# Tuning a minibinder against RibD

The target is RibD, a riboflavin biosynthesis protein, and the sequence here may be just one of its domains.

Target sequence: MTRTVYYTATSLDGFIATPDNSLDWLLSRKTDADGPMGYDGFIAGVGALAMGATTYLWVCEHEPGWTPERPAWVFTHRDLPLLPGADLRLTAGDPAQVHADMVAAAAGRDVWIVGGGDLAGQFADRGLLDEVVVSIAPVTLGAGAPLLPRRVELAVQEVARNGELVSVRYTVERTPSPG

Starting binder, 94 residues: DEEDEELEKEIQEFARMFARLKNSPPTSEERVYLVVFIHRIIEKIKDNPRLKKEFIDLLLKIFDDFSERSEDEDDSLYKFYYRLVKFVIRWFER

In silico complex, binder last:
């Protein structure tokens, strides 16, 4: 069953990026890609990506050799340069409509909301976010891009240490339907 | 030949854009435009040893010139240029 997952790292105080976009607070941390909630196990189950403009620009700028190996959507009203030779799609469309296309493209694997937190929140607003997996770095940043700027009820499914990080997998609890 | 001449023009256009950014720090979108441009160039010249060497030599020259002038300006900009040069070199080594 395809899940839509927000998989990311955060400071202890709930930021996914500093105002100056340094990753030293995260990249200096020892982690185990094959460990609990580690990247290698996660990415093997992913069939499609979604990200906002800021996330897309950040990844390209900081990992110039990166290209998506999976169909990827960039949610933006901006006309951004797209990496050639990759299945990248700009959209200003309704997340709910685009989500159906992402699930189809994922071909039975998961949809990964790469970020940011507002985009993940937009999927949560529409009942389309199934899990939040966060790895918490042992640092506070004091300011930056919020992890998930929405009130969302979560249920803990897994907690583990992975190197210097504490990783938690949550399921998103659905708002009770009035009817 | 004419294809090689056009690719050389593209390489020189890139060099002008890359060098221009020393005088006006690029936005995130402008940095990504350079990344995208590099992806296009390296794909077009990947099987041409002369143009490959020319492109690498050009990038190294621009980076060396930038490094000589970097005193304590935009550390983020220096890191960006370093990542670009490293990406291209490693890409061609594979």
């Amino acid at each position: 069953m395809t899940r839509t997952v927000y998989y990311t790292a955060t400071s202890l105080d709930g930021f996914i990026a500093t105002p100056d976009n340094s990753l030293d607070w995260l990249l200096s941390r020892k982690t185990d890609a094959d460990g609990p909630m580690g990247y290698d196990g996660f990415i093997a189950g992913v069939g499609a990506l979604a990200m906002g403009a800021t996330t897309y620009l950040w990844v390209c700028e900081h990992e110039p050799g990166w290209t998506p190996e999976r169909p990827a959507w960039v949610f933006t009203h901006r006309d951004l340069p797209l990496l050639p030779g990759a299945d990248l799609r700009l959209t200003a469309g309704d997340p709910a409509q685009v989500h159906a296309d992402m699930v189809a493209a994922a071909a039975g694997r998961d949809v990964w909301i790469v970020g940011g937190g507002d985009l993940a929140g937009q999927f949560a607003d529409r009942g389309l976010l199934d899990e939040v997996v966060v790895s918490i770095a042992p640092v506070t940043l004091g300011a930056g891009a919020p992890l998930l700027p929405r009130r969302v009820e979560l249920a803990v499914q897994e907690v583990a240490r992975n190197g210097e990080l504490v990783s938690v997998r949550y399921t998103v609890e659905r708002t009770p339907s009035p009817g | 030949d004419e294809e090689d001449e056009e690719l050389e023009k593209e390489i020189q256009e890139f060099a002008r854009m890359f060098a221009r950014l020393k005088n006006s720090p690029p936005t995130s979108e402008e940095r990504v435009y350079l990344v995208v441009f590099i992806h296009r160039i390296i794909e077009k010249i990947k099987d041409n040893p002369r143009l490959k060497k020319e492109f690498i030599d050009l990038l190294l020259k621009i980076f060396d010139d930038f490094s000589e002038r970097s005193e304590d300006e935009d550390d983020s900009l220096y890191k960006f240029y370093y990542r670009l040069v490293k990406f291209v070199i490693r890409w061609f080594e594979r």

The target's site includes a helix bearing Leu57, Cys60, Glu61 and His62, the following loop around Pro64, and another loop spanning Arg78 to Pro84. The binder faces it with helices 2 and 4.

All structures and outcomes here are computer predictions, not measurements. Each round makes substitutions in the reference, the best binder so far.

## Round 1: His39Lys, Ser76Lys, Phe87Val

Do these substitutions make the binder stickier in the model?

Result: No, far less sticky.

In the reference, His39 hydrogen-bonds to the backbone of target Pro64 and rests against target Leu83 and Pro84. Phe87 covers target Pro64 and Gly65, while Ser76 has no regular partner. The variant cannot be placed reliably, so contacts cannot explain the loss.

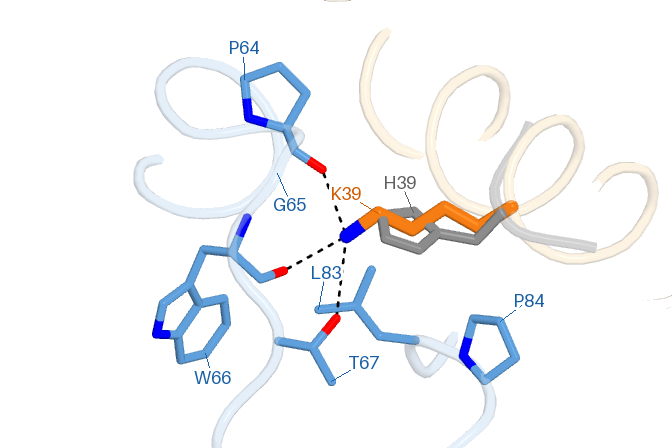
His39Lys near target Pro64, Leu83 and Pro84, with the old side chain gray, the new one orange and target residues blue. The close-ups each come from a single predicted structure, whose polar contacts are dashed; a bond that most other predictions lack is treated as absent in the text.

## Round 2: Val36Trp, Arg40Tyr, Arg83His

Is this set expected to increase affinity?

Result: No; a large decrease is expected.

On helix 2, bulky Trp36 trades target Leu82 for Pro84, which Tyr40 only grazes where Arg40 lay against it. On helix 4, the shorter His83 loses arginine's hydrogen bond to the backbone of target Glu61. Any of these could contribute.

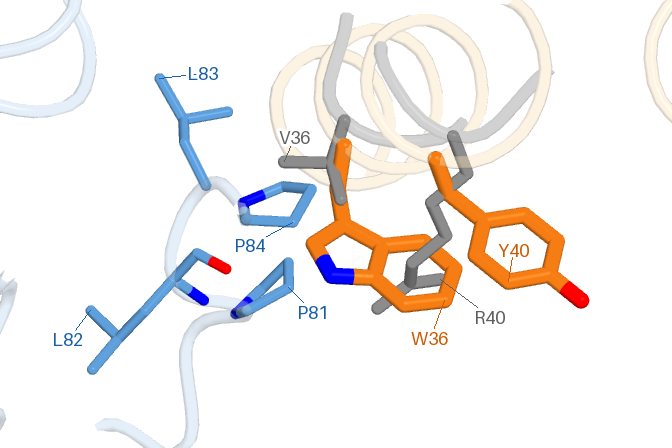
Val36Trp and Arg40Tyr beside target Pro81, Leu82, Leu83 and Pro84.

## Round 3: Ser28Ile, Ile38Met, Ile56Leu

Would you say these push predicted affinity up or down?

Result: Up, and this variant becomes the reference.

On helix 2, Ile28 exchanges serine's hydrogen bond to target Glu61 for packing against Leu57 and Glu61, and Met38 newly reaches target Pro64. Position 56, on helix 3, stays outside the interface. Binder Arg83 adds a salt bridge to target Glu61, though binder Leu84 eases off Pro64. Covering more nonpolar surface plausibly helps, but no substitution is tested alone.

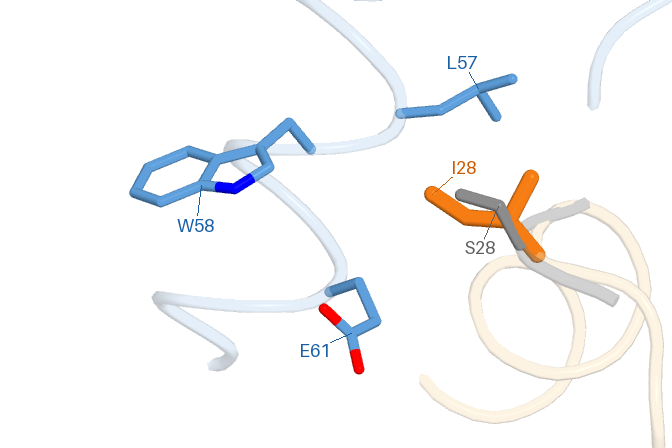
Ser28Ile beside target Leu57, Trp58 and Glu61.

## Round 4: Tyr33Arg, Val35Leu, Arg83Leu

Should you expect these substitutions to boost binding?

Result: No, expect a steep decline.

Arg33 gains a hydrogen bond to the backbone of target Asp79, and Leu35 keeps valine's contact with target Pro64. At binder position 83, however, leucine can supply neither the salt bridge nor the hydrogen bond to target Glu61 and scarcely reaches the surface. That is a likely cost.

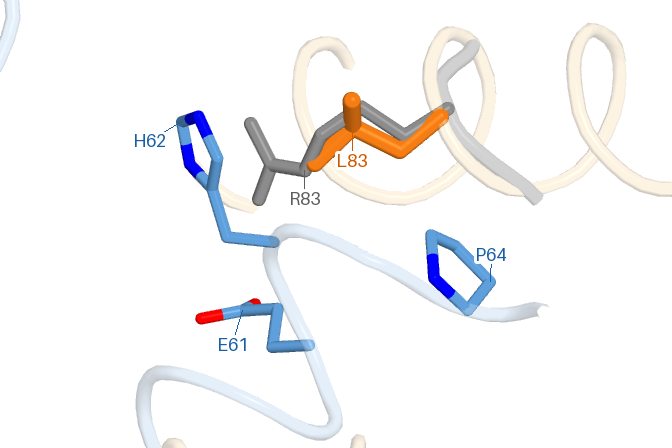
Arg83Leu beside target Glu61, His62 and Pro64.

## Round 5: Ile28Thr, Phe80Tyr, Phe87Leu

Is predicted binding weaker or stronger with these?

Result: Much weaker.

Ile28 and Phe80 both lean on target Glu61 in the reference, and Phe87 on target Pro64 and Gly65. Threonine and tyrosine bring hydroxyls to nonpolar positions, but with no dependable pose the cause stays open.

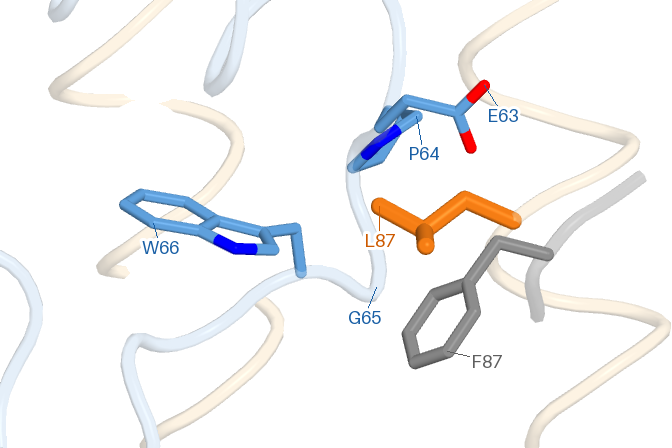
Phe87Leu, overlaid on the reference pose, near target Pro64 and Gly65.

## Round 6: Arg31Lys, Val35Ile, Phe87His

Does this combination make the modelled binder stickier?

Result: No, about equally sticky, so the reference stays.

Lys31 preserves the positive charge and the salt bridge to target Glu61. Ile35 still meets target Pro64, and His87 covers Pro64 and Gly65 as phenylalanine did. Each replacement seems able to do its predecessor's job.

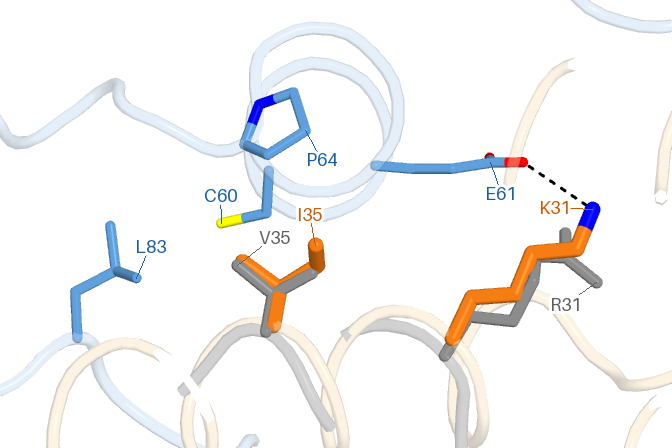
Val35Ile and Arg31Lys near target Cys60, Glu61 and Pro64.

## Round 7: Ile28Pro, Phe80Asn, Phe87Tyr

Are these substitutions expected to raise affinity?

Result: No; a sharp drop is expected.

Proline may disturb helix 2, asparagine removes the ring that lay on target Glu61, and tyrosine adds a hydroxyl to the ring that covered target Pro64. These remain guesses, since the model settles on no convincing arrangement.

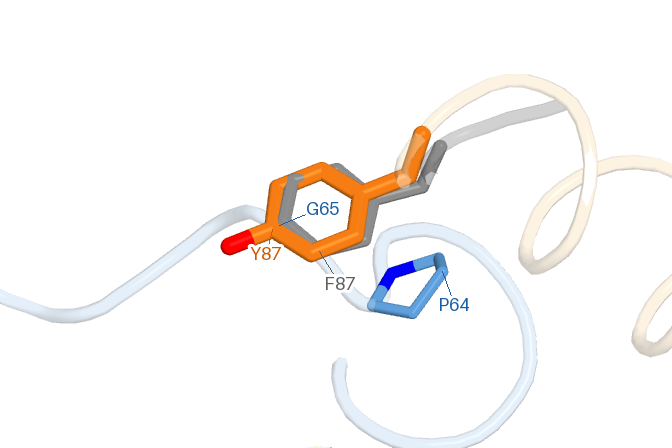
Phe87Tyr beside target Pro64 and Gly65.

## Round 8: Glu43Leu, Leu84Val, Phe87Val

What is your view: does predicted affinity go up or down?

Result: Up, and all of these carry forward into the new reference.

Glu43, on helix 2, had no lasting contact, whereas Leu43 sits against target Pro84, whose ring suits a nonpolar neighbor. On helix 4, Val84 engages target Pro64, which leucine only brushed, and Val87 retains Pro64 and Gly65. Binder Val35 also gains target Cys60. Phe87Val appeared in round 1 too, so its companions or the changed background probably account for the difference.

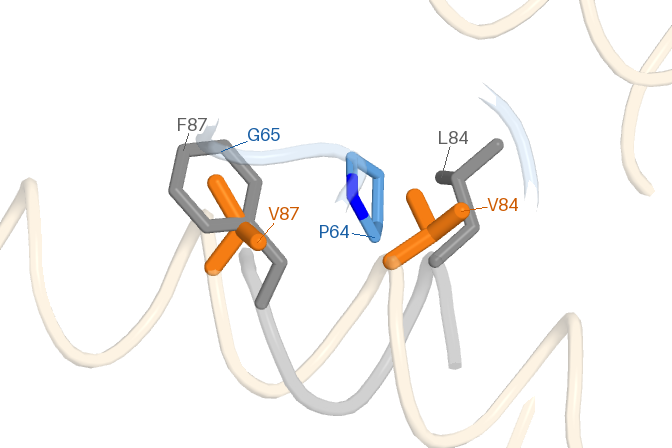
Phe87Val and Leu84Val beside target Pro64 and Gly65.

## Round 9: Ala19Lys, His39Asn, Glu93Lys

Should you expect a boost in binding from this set?

Result: No, expect a decline.

Asn39 keeps the hydrogen bond to the backbone of target Pro64 but loses histidine's packing on target Gly65 and Leu83. Binder positions 19 and 93 remain away from the interface. This suggests the histidine ring matters beyond its hydrogen bond, although the added positive charge could also contribute.

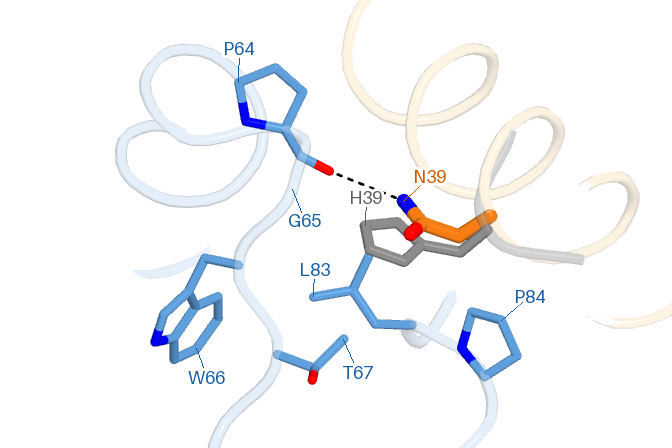
His39Asn near target Pro64, Gly65, Leu83 and Pro84.

## Round 10: Val32Phe, Tyr33Phe, Val84Ile

Weaker or stronger: what does the model predict here?

Result: Far weaker.

Val32 nestled against target Leu57 and Cys60. Phe32 leaves Cys60 and reaches target Tyr56, Leu80 and Pro81, and the whole binder shifts. Phe33 loses tyrosine's faint touch on target Pro81, while Ile84 and Val35 come away from target Pro64. The ring at binder position 32 may be too large for the original fit.

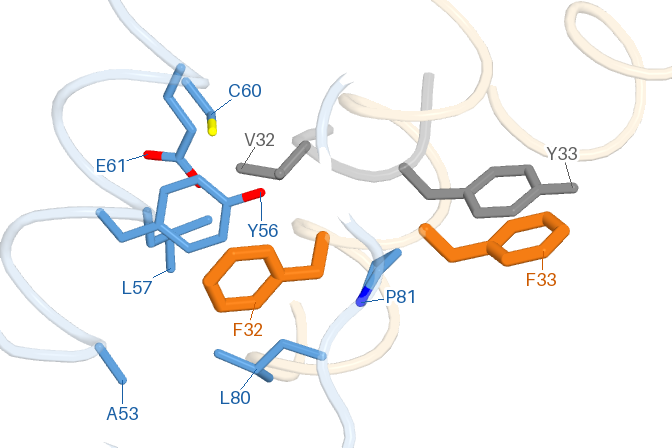
Val32Phe and Tyr33Phe near target Tyr56, Leu57, Cys60 and Pro81.

## Round 11: Glu29Trp, Tyr33Trp, Val87Leu

Is the binder predicted to be stickier with these?

Result: No, much less sticky.

Trp29 cannot form glutamate's salt bridge with target Arg78. The other substitutions add bulk where the reference meets target Pro81 and Pro64. The variant's placement is too uncertain to show which matters.

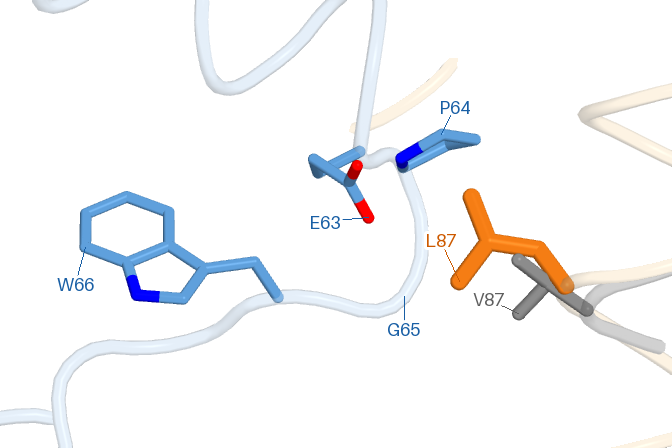
Val87Leu, overlaid on the reference pose, near target Pro64 and Gly65.

## Round 12: His39Lys, Glu54Lys, Phe80His

Is an increase in affinity expected from these substitutions?

Result: No; a large decrease is expected.

Lys39 keeps the bond to target Pro64 and adds hydrogen bonds to Thr67 and the Trp66 backbone. His80 still touches target Glu61, and position 54 stays out of contact. Yet packing thins: position 39 and Val87 lose target Gly65, Met38 loses Pro64, and Val35 loses Cys60. Extra hydrogen bonds apparently do not compensate.

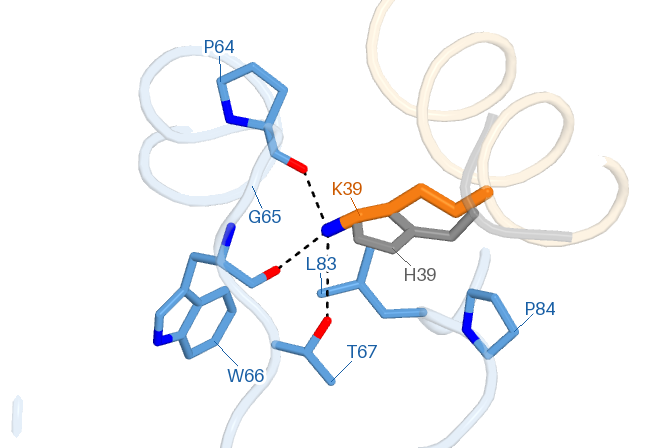
His39Lys near target Pro64, Trp66 and Thr67.

## Round 13: Arg31Tyr, His39Val, Arg40Ile

Which way do you think these move predicted affinity?

Result: Down, by a wide margin.

Tyrosine lacks the charge that paired with target Glu61, valine's side chain cannot hydrogen-bond to target Pro64, and isoleucine shortens the side chain that reached target Pro84. No trustworthy pose emerges to tell these effects apart.

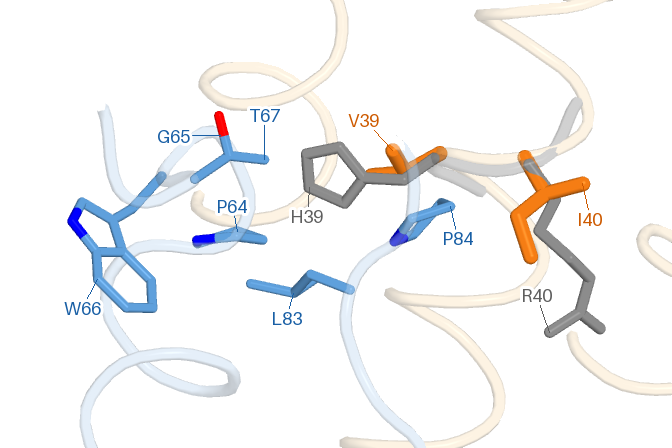
His39Val and Arg40Ile, overlaid on the reference pose, near target Pro64, Leu83 and Pro84.

## Round 14: Ile28Leu, His39Val, Phe80Arg

Would you expect this combination to boost binding?

Result: No, expect a large decline.

Leu28 keeps isoleucine's contacts with target Leu57 and Glu61. Val39 loses the backbone hydrogen bond, along with target Gly65 and Leu83. Arg80 only skims target Asp20 and Glu61 despite its complementary charge, so it seems a poor substitute for the phenylalanine ring.

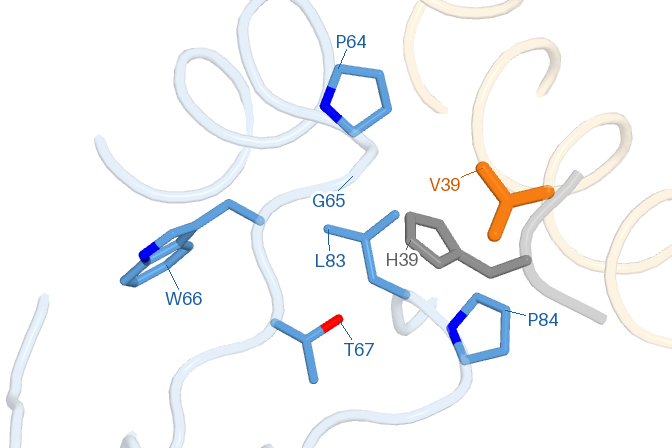
His39Val near target Pro64, Gly65, Leu83 and Pro84.

## Round 15: Glu29Leu, Val36Ala, Phe80Met

Is modelled binding weaker or stronger with this set?

Result: Much weaker.

Leu29 reaches target Leu57 but gives up the salt bridge to Arg78. Small Ala36 keeps target Leu83 while losing Pro81 and Leu82, and Met80 slips off target Glu61. The loss may be shared among them.

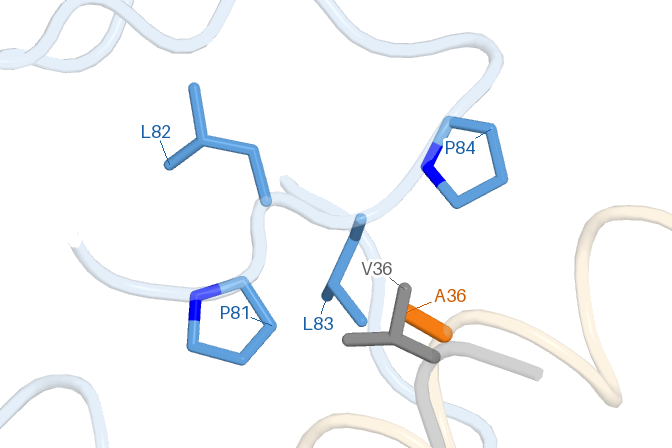
Val36Ala beside target Pro81, Leu82 and Leu83.

## What the target wants from a binder

The best design comes from round 8 and is predicted to bind better than the start, with a confidently modelled interface. It carries Ser28Ile, Ile38Met, Glu43Leu, Ile56Leu, Leu84Val and Phe87Val.

Final binder: DEEDEELEKEIQEFARMFARLKNSPPTIEERVYLVVFMHRIILKIKDNPRLKKEFLDLLLKIFDDFSERSEDEDDSLYKFYYRVVKVVIRWFER

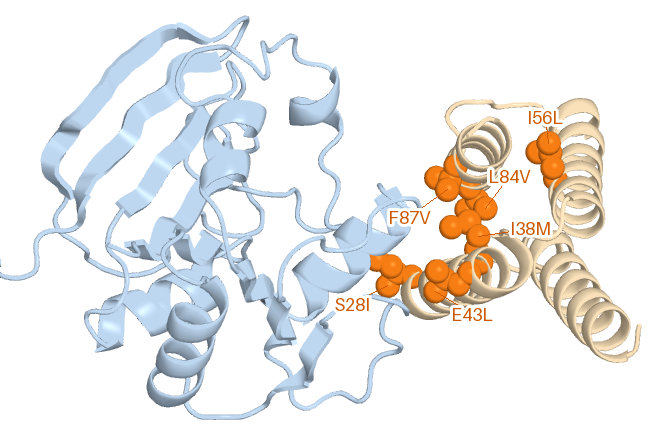
The final complex, with the target pale blue, the binder pale orange and side chains that differ from the start as orange spheres.

Because substitutions come in groups, advice on single positions is inference. The predictions favor modest nonpolar side chains along the binder's face: Ile28 and Val32 at target Leu57, Val36 at target Pro81 to Leu83, and Leu43 at target Pro84. Binder Val35, Met38, Val84 and Val87 surround target Pro64. Position 87 need not be aromatic, though histidine appears tolerated.

They also favor keeping the polar anchors. Binder His39 combines a backbone hydrogen bond with packing across both target loops, and every variant replacing it fares worse. Target Glu61 pairs with binder Arg83 and with arginine or lysine at 31, while binder Phe80 rests against it. Binder Glu29 pairs with target Arg78, and Lys79 with target Asp24.

The predictions argue against large rings at binder positions 32 and 36, alanine at 36, replacing Phe80, removing the charge at 29, 31 or 83, and buying new hydrogen bonds at the cost of close packing.